Substitutions in a minibinder against a DUF4258 domain-containing protein

The target was a bacterial DUF4258 domain-containing protein, with this sequence: MRTIEKTIRLSAHAASYIPKRGFTVEEVEETIRTSEWEPAELRRVQSKKNFPFHNLWNGHYYETKQVHPIFVEEDEIIVITVLTYYF

The 94-residue minibinder started from this sequence: QRHNPNFVDMLADLAEDSEEENEDAFLDAGFTIQDFLKENGSPEGFSSYEIGGKRYSRRVVRRVFRLERRFRRTRSKRRKLRIIRRIIRILRRA

Here is the predicted structure of the unmutated complex.
């Protein structure tokens, strides 16, 4: 069993959506390093993790934030986009 | 009651980015729509999106499902953008 040691980098597109979707780089990295990887469409990889939130998002209260990066593994891990859900 | 409270707004932002023919915005839109439909699986399993408190009928959700399939098959960026805009209109008016 190997621990992921590769650098994780967000694409410019994924990074531009941080304020609109509310995920953080730290949450993305924790998700990729600590949660199981599953295949995604177009030969991508995905992983997801629930974080305690207990806060307002767009004027509505939510208990949990789910961070769901979609990425490719090459010499680095490149995050293409990050889907984010609140519940 | 798991849902994406900003789904339509996310698509609208992605539609604006796609007007500049940003390839990453089209890929994101594809993943965004697919993930929503996968999570809801079947017509009986579809959840509502919170857009002014509205719930979506099965007919509306099936229409989005068919449009997503067309989006995947279409290679033209202009046609893809029209599909995204149509999904937005359907969800906002329903």
């Amino acid at each position: 069993m190997r621990t992921i040691e590769k650098t994780i980098r967000l694409s410019a597109h994924a990074a531009s959506y941080i304020p609109k979707r509310g995920f953080t780089v730290e949450e993305v990295e924790e998700t990729i390093r600590t949660s199981e990887w599953e295949p995604a469409e177009l030969r991508r990889v995905q992983s997801k993790k629930n974080f305690p939130f207990h806060n307002l998002w767009n004027g509505h209260y939510y208990e949990t934030k789910q961070v769901h990066p979609i990425f490719v593994e090459e010499d680095e891990i490149i995050v293409i986009t990050v889907l984010t859900y609140y519940f | 009651q798991r849902h994406n409270p900003n789904f339509v707004d996310m698509l609208a932002d992605l539609a604006e980015d796609s007007e500049e023919e940003n390839e990453d915005a089209f890929l994101d839109a594809g993943f965004t729509i697919q993930d929503f439909l996968k999570e809801n699986g079947s017509p009986e399993g579809f959840s509502s999106y919170e857009i002014g408190g509205k719930r979506y009928s099965r007919r509306v959700v099936r229409r989005v499902f068919r449009l997503e399939r067309r989006f995947r098959r279409t290679r033209s960026k202009r046609r893809k953008l029209r599909i995204i805009r149509r999904i937005i209109r359907i969800l906002r008016r329903a």

All structures and binding effects described here were predicted by computation, and none was measured.

The first trial modeled R2->L together with D13->Y, and the pair appeared to impair binding severely. Binder R2, in a loop, had rested against target F87, while binder D13, on helix 1, had touched target Y17 and formed a salt bridge with target K20. Tyrosine could not have kept that charge pairing, but the variant could not be placed reliably on the target, and neither substitution could be singled out. The starting design remained the parent sequence.

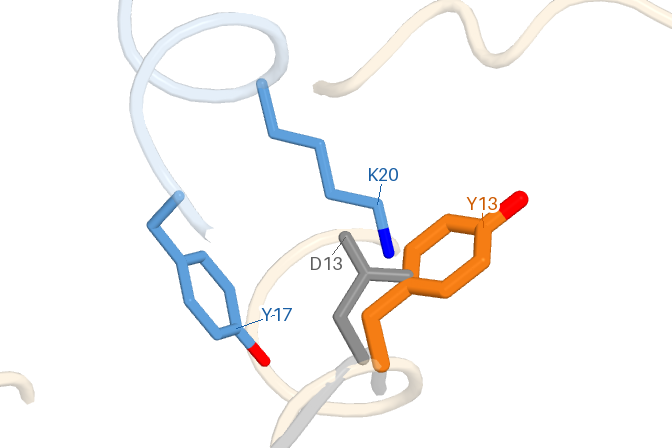
D13->Y laid onto the earlier pose, with the old side chain gray, the new one orange, and target Y17 and K20 blue. Throughout, dashed lines are the polar contacts of just the one model drawn; some don't hold up in repeat predictions, and the text doesn't count them.

Given Q34->L and D35->L, the next variant was expected to fall short of the parent sequence in binding. Both sat on binder helix 2, where Q34 had met target E41, and D35 had touched target L83 and hydrogen-bonded to target Y85. No dependable arrangement emerged for the variant. Leucine side chains cannot hydrogen-bond, so losing the bond to the tyrosine was one plausible cost.

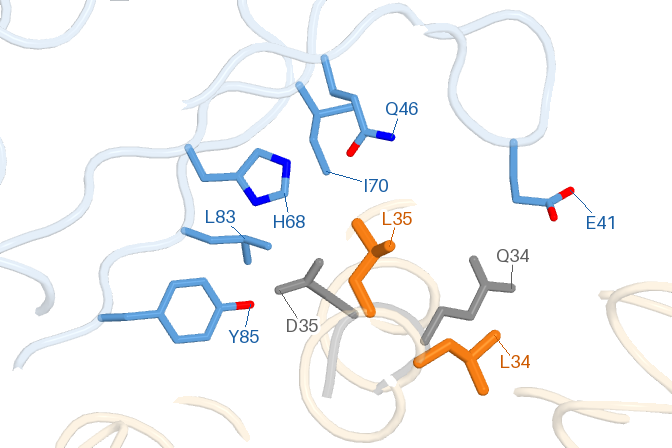
Q34->L and D35->L, with target E41, Q46, H68, I70, L83 and Y85.

The predicted grip of the D17->Y variant loosened sharply. On binder helix 1, the aspartate had hydrogen-bonded to target Y17. The variant's position on the target was uncertain, but since this was the only substitution, the site seemed to suit a small acidic group much better than a bulky ring.

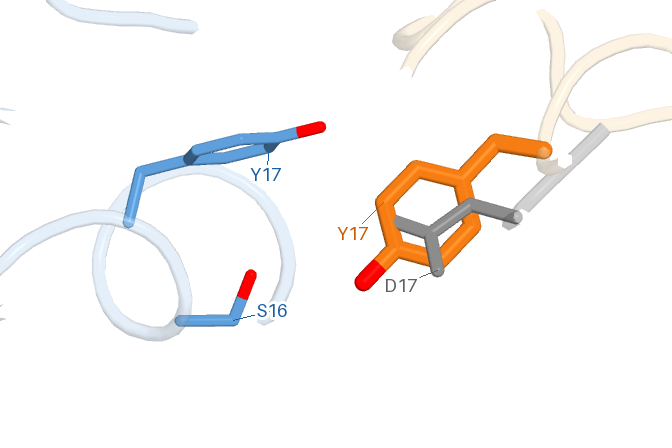
Binder D17->Y, with target S16 and Y17.

The variant with N6->E and D28->E was predicted to bind about as well as the parent sequence, and was not kept. Binder N6, on helix 1, had only grazed the target, whereas E6 reached target K20 and formed a salt bridge with target R21. On helix 2, binder E28 preserved the aspartate's hydrogen bonds to target H13 and T81 and its salt bridge with R21. Binder M10, D13 and L14 lost some packing, however, which may have offset the gains.

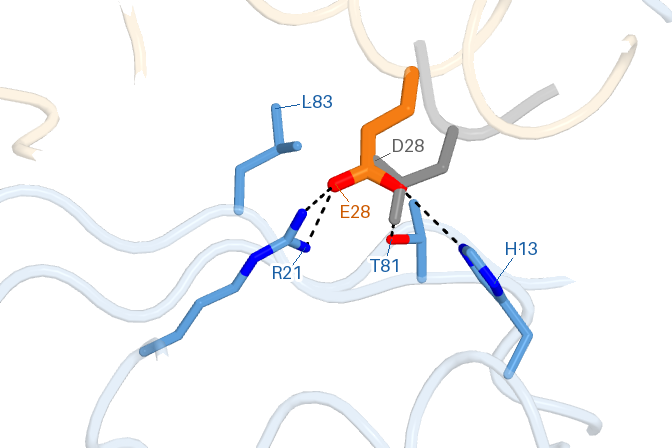
D28->E, with target H13, R21, T81 and L83.

With R2->G and D28->V, the computed affinity fell steeply, and the model gave no trustworthy complex. Glycine removed the side chain that had lain against target F87. Valine had no means of reproducing the polar bonds from binder D28 to target H13, T81 and R21, which glutamate had preserved. That loss was a likely contributor, though the substitutions were not tested apart.

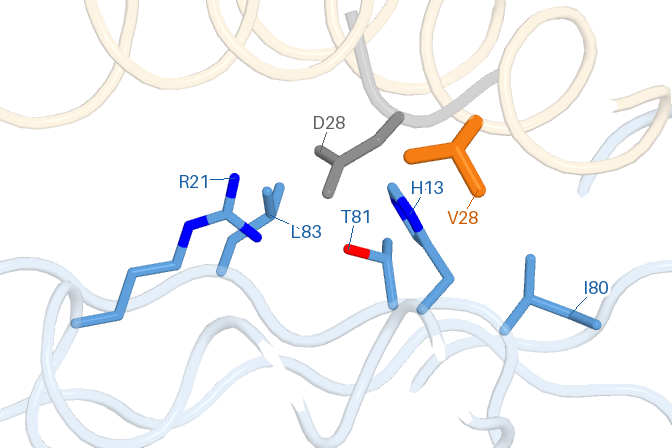
D28->V, with target H13, R21, I80, T81 and L83.

Modeled next was E50->D, which appeared to leave binding unaffected. Neither acid at this binder loop position held a consistent contact with the target. Elsewhere, a backbone hydrogen bond formed between binder D13 and target Y17, and binder Y49 met target F87, without evident benefit. The parent sequence stood.

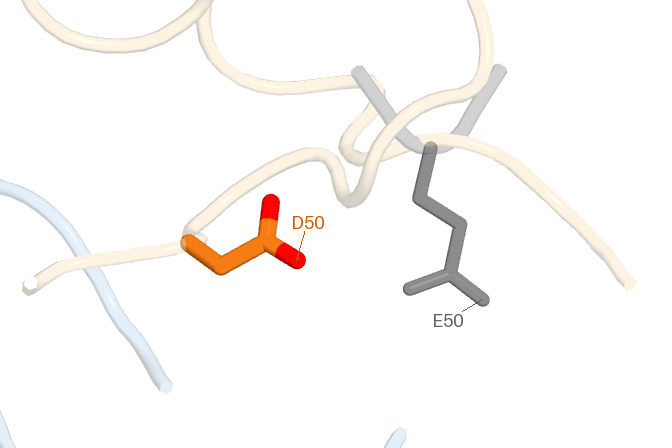
E50->D, with the old binder laid onto the new pose and no target residue near enough to draw.

Given L27->E, the variant was expected to surpass the parent sequence in binding by a wide margin. The leucine, on binder helix 2, had only brushed target L42 and R44. Glutamate settled against L42 and formed a salt bridge with R44, presumably because its methylene groups suited the former and its carboxylate the latter. Meanwhile, binder P5 took over contact with target Y85 and F87 from binder N4 and R2. This variant became the parent sequence.

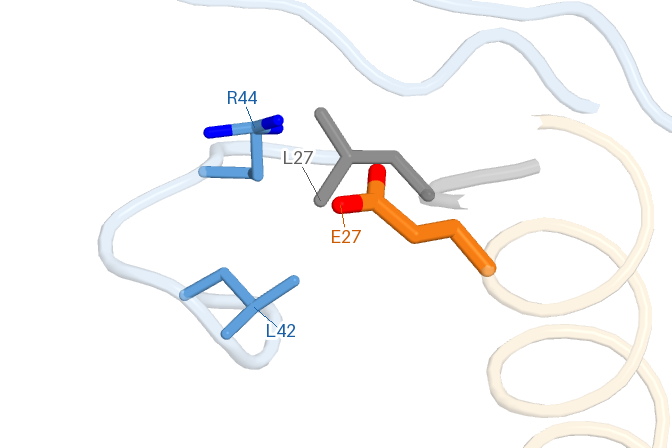
L27->E, with target L42 and R44.

The modeled grip of the variant carrying N4->L and D17->Y loosened greatly. Binder L4 made closer contact with target F87 than the asparagine had. The new binder tyrosine still touched target Y17, but it gave up the aspartate's hydrogen bond to that residue and the salt bridge it made with target K20 in this parent sequence. Given the earlier result for D17->Y alone, those polar losses were the likelier cause.

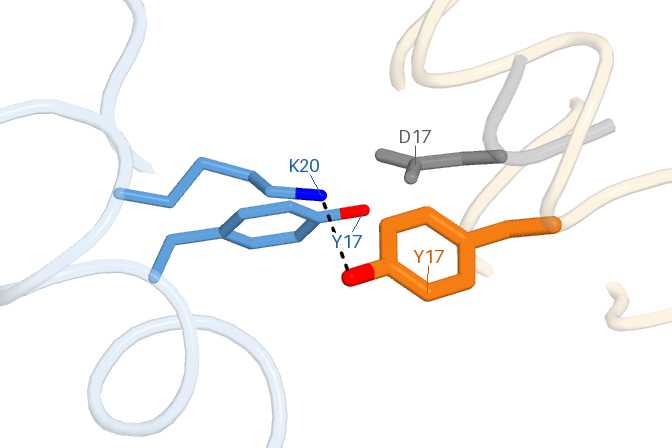
Binder D17->Y, with target Y17 and K20.

The variant with P5->F and M10->I was predicted to bind less avidly than the parent sequence. On binder helix 1, F5 kept the proline's contacts with target Y85 and F87 and added target Q66. Binder M10, though, had stretched across target R21, L83, T84 and Y85, and isoleucine reached only Y85. The shorter, branched side chain may have covered this surface poorly, although replacing the proline could also have mattered.

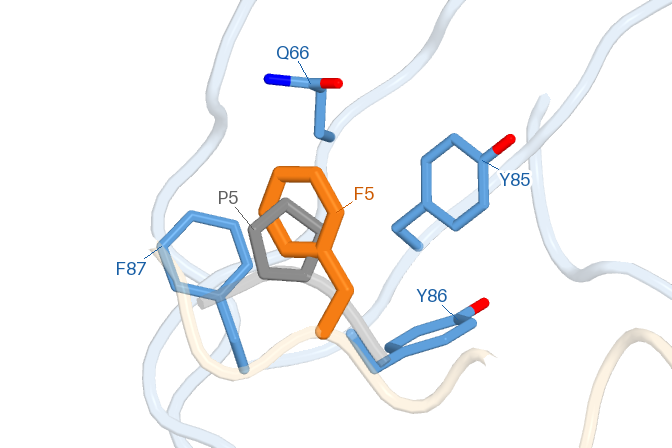
P5->F, with target Q66, Y85, Y86 and F87.

With N6->Q and T32->V, the predicted affinity rose. Binder N6 had scarcely reached the target, but the longer glutamine lay against target Y85 and Y86 and hydrogen-bonded to the Y86 backbone. On helix 2, binder T32 had touched target Y85, while valine met target L83, a natural partner for a nonpolar group. The whole binder also shifted, bringing its L14 against target Y17 and its F31 against target R44, while its P5 left target Y85 and F87. The credit could not be divided, and both substitutions entered the parent sequence.

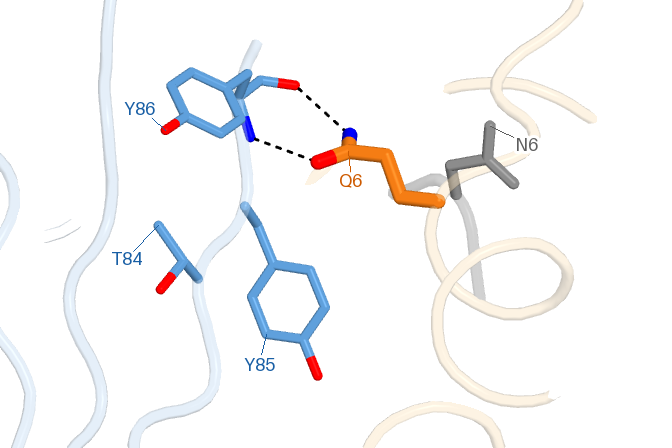
N6->Q, with target T84, Y85 and Y86 and the old binder laid onto the new pose.

The following trial modeled E50->M, which appeared to impair binding. Although binder E50 had lacked a stable partner in the starting design, it now formed a salt bridge with target K48 and a hydrogen bond to target Q66. Methionine lost both and only skimmed target F87. The loop's carboxylate had apparently become useful in this pose.

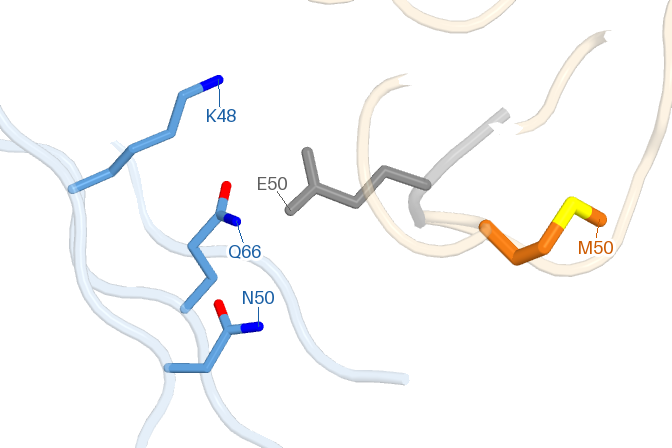
Binder E50->M, with target K48, N50 and Q66.

Given N4->P and F71->L, the variant was expected to bind roughly on a par with the parent sequence. Binder N4 had only glanced off target Y86, whereas proline rested on target H60, and neighboring binder H3 met target Y62. Position 71, on binder helix 3, had no lasting target contact with either side chain, though binder R72 gained a salt bridge with target E41. Neither substitution was carried forward.

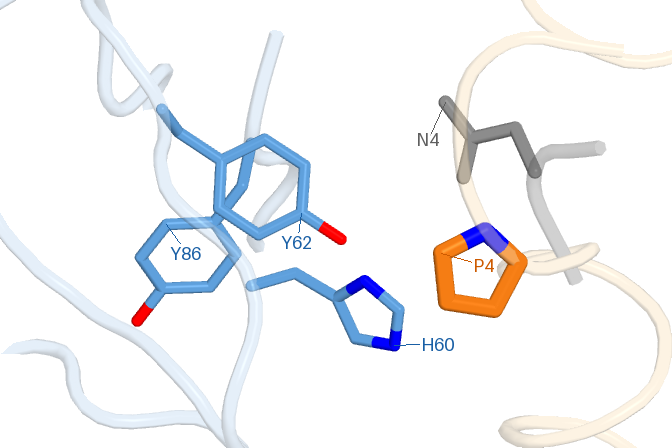
N4->P in the double variant, with target H60, Y62 and Y86.

When N4->P was tried alone, the predicted grip neither tightened nor loosened appreciably. The contacts with target H60 and Y62 appeared again, but binder Q6 lost its packing against target Y85, and binder F31 and V32 drew away from target L83. Contact at the end of the chain may simply have been traded for contact along the helices. The parent sequence was unchanged.

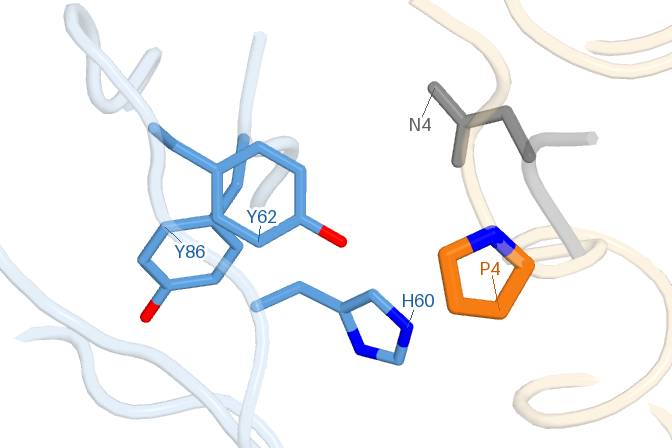
N4->P alone, with target H60, Y62 and Y86.

In the model, the variant with F7->D and D35->N was likely to bind about as well as the parent sequence, and it was set aside. On helix 1, binder D7 kept the phenylalanine's contact with target Y85 and added a hydrogen bond to it. Binder N35 retained the hydrogen bond to target Y85 but lost the one to target H68. Binder E39 gained a salt bridge with target K48, while binder F31, E50 and I51 gave up contacts, so the changes may have roughly cancelled.

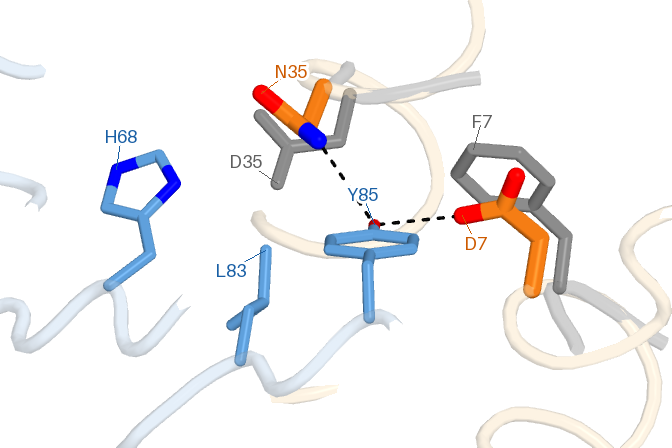
F7->D and D35->N, with target H68, L83 and Y85.

With D28->Y, the computed affinity dropped far below that of the parent sequence. The ring lay against target I80 and T81, but the hydrogen bonds to target H13 and T81 and the salt bridge with target R21 were gone. New salt bridges from binder D13 to target R21 and from binder E16 to target K20 did not compensate. This lone substitution suggested that nonpolar contact was a poor replacement for the carboxylate.

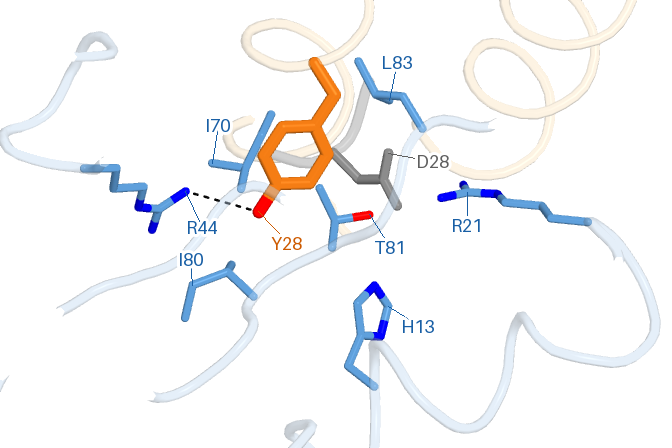
D28->Y, with target H13, R21, R44, I70, I80, T81 and L83.

Modeled together, H3->R and D35->S appeared to enhance binding. Binder loop position 3 had no persistent target contact before or after, but the adjacent R2 gained hydrogen bonds to target H60 and Y62. Binder S35 kept the hydrogen bond to target Y85 while shedding the aspartate's packing and its bond to target H68. The substituted residues' own contacts did not explain the gain, which may have come indirectly through binder R2. Both substitutions joined the parent sequence.

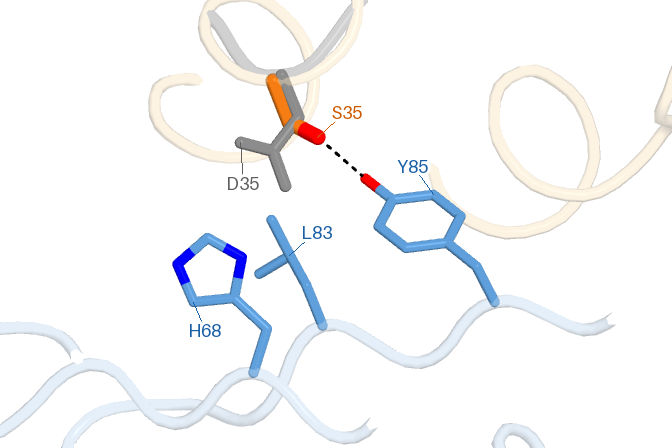
D35->S, with target H68, L83 and Y85.

The predicted grip of the variant with D17->N and D28->P loosened drastically, and no reliable placement was found. Binder D17 had hydrogen-bonded to target Y17, and asparagine removed its charge. Proline eliminated the carboxylate that had engaged target H13, R21 and T81, and may also have distorted binder helix 2. The result fitted the other losses of that acid, but left the effect of D17->N unresolved.

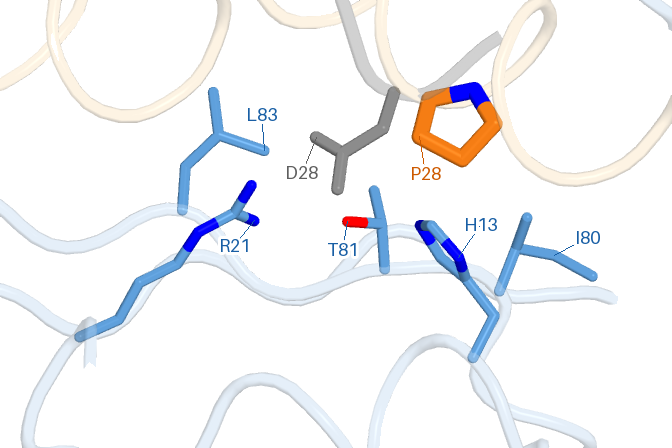
D28->P, with target H13, R21, I80, T81 and L83.

The best design carried H3->R, N6->Q, L27->E, T32->V and D35->S. It had a confidently modeled interface and was predicted to bind far better than the starting design. Its sequence was: QRRNPQFVDMLADLAEDSEEENEDAFEDAGFVIQSFLKENGSPEGFSSYEIGGKRYSRRVVRRVFRLERRFRRTRSKRRKLRIIRRIIRILRRA

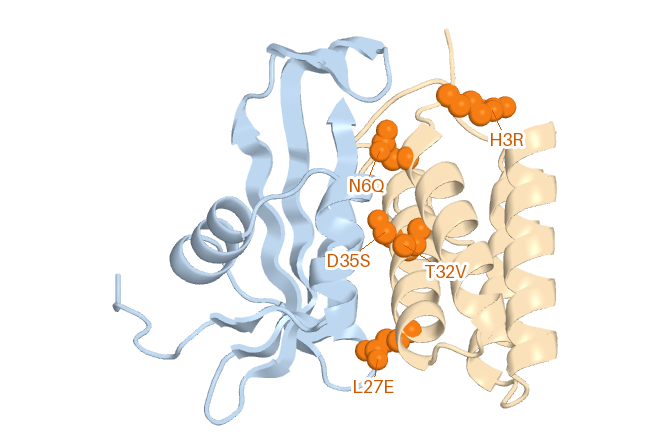
The final complex, with the target pale blue, the binder pale orange, and side chains that differ from the start as orange spheres.

Taken together, the predictions favored acidic side chains on binder helix 2 facing the target's arginines. Glutamate at binder position 27, against target L42 and R44, gave the one large gain. Position 28 called for a carboxylate to engage target H13, R21 and T81, and glutamate appeared tolerable in place of aspartate. Beside them, nonpolar binder F31 and V32 together covered target L42, I70 and L83. Binder position 35 accepted aspartate, asparagine or serine, all of which hydrogen-bonded to target Y85.

On binder helix 1, the favored design had aspartate at 17 to bond with target Y17, a long, flexible methionine at 10 between target R21 and Y85, and glutamine at 6 against target Y85 and Y86, although the evidence for positions 6 and 10 came from paired substitutions. In the loops, binder R2 reached target H60 and Y62, and binder E50 paired with target K48.

The predictions disfavored trading well-paired charges for bulk or hydrophobicity. This was clearest for tyrosine at binder position 17 or 28 and methionine at 50, and was also seen in pairs containing tyrosine at 13, valine or proline at 28, or leucines at 34 and 35. They favored keeping the carboxylates at 17, 28 and 50 while giving loosely engaged positions a side chain matched to the neighboring target surface.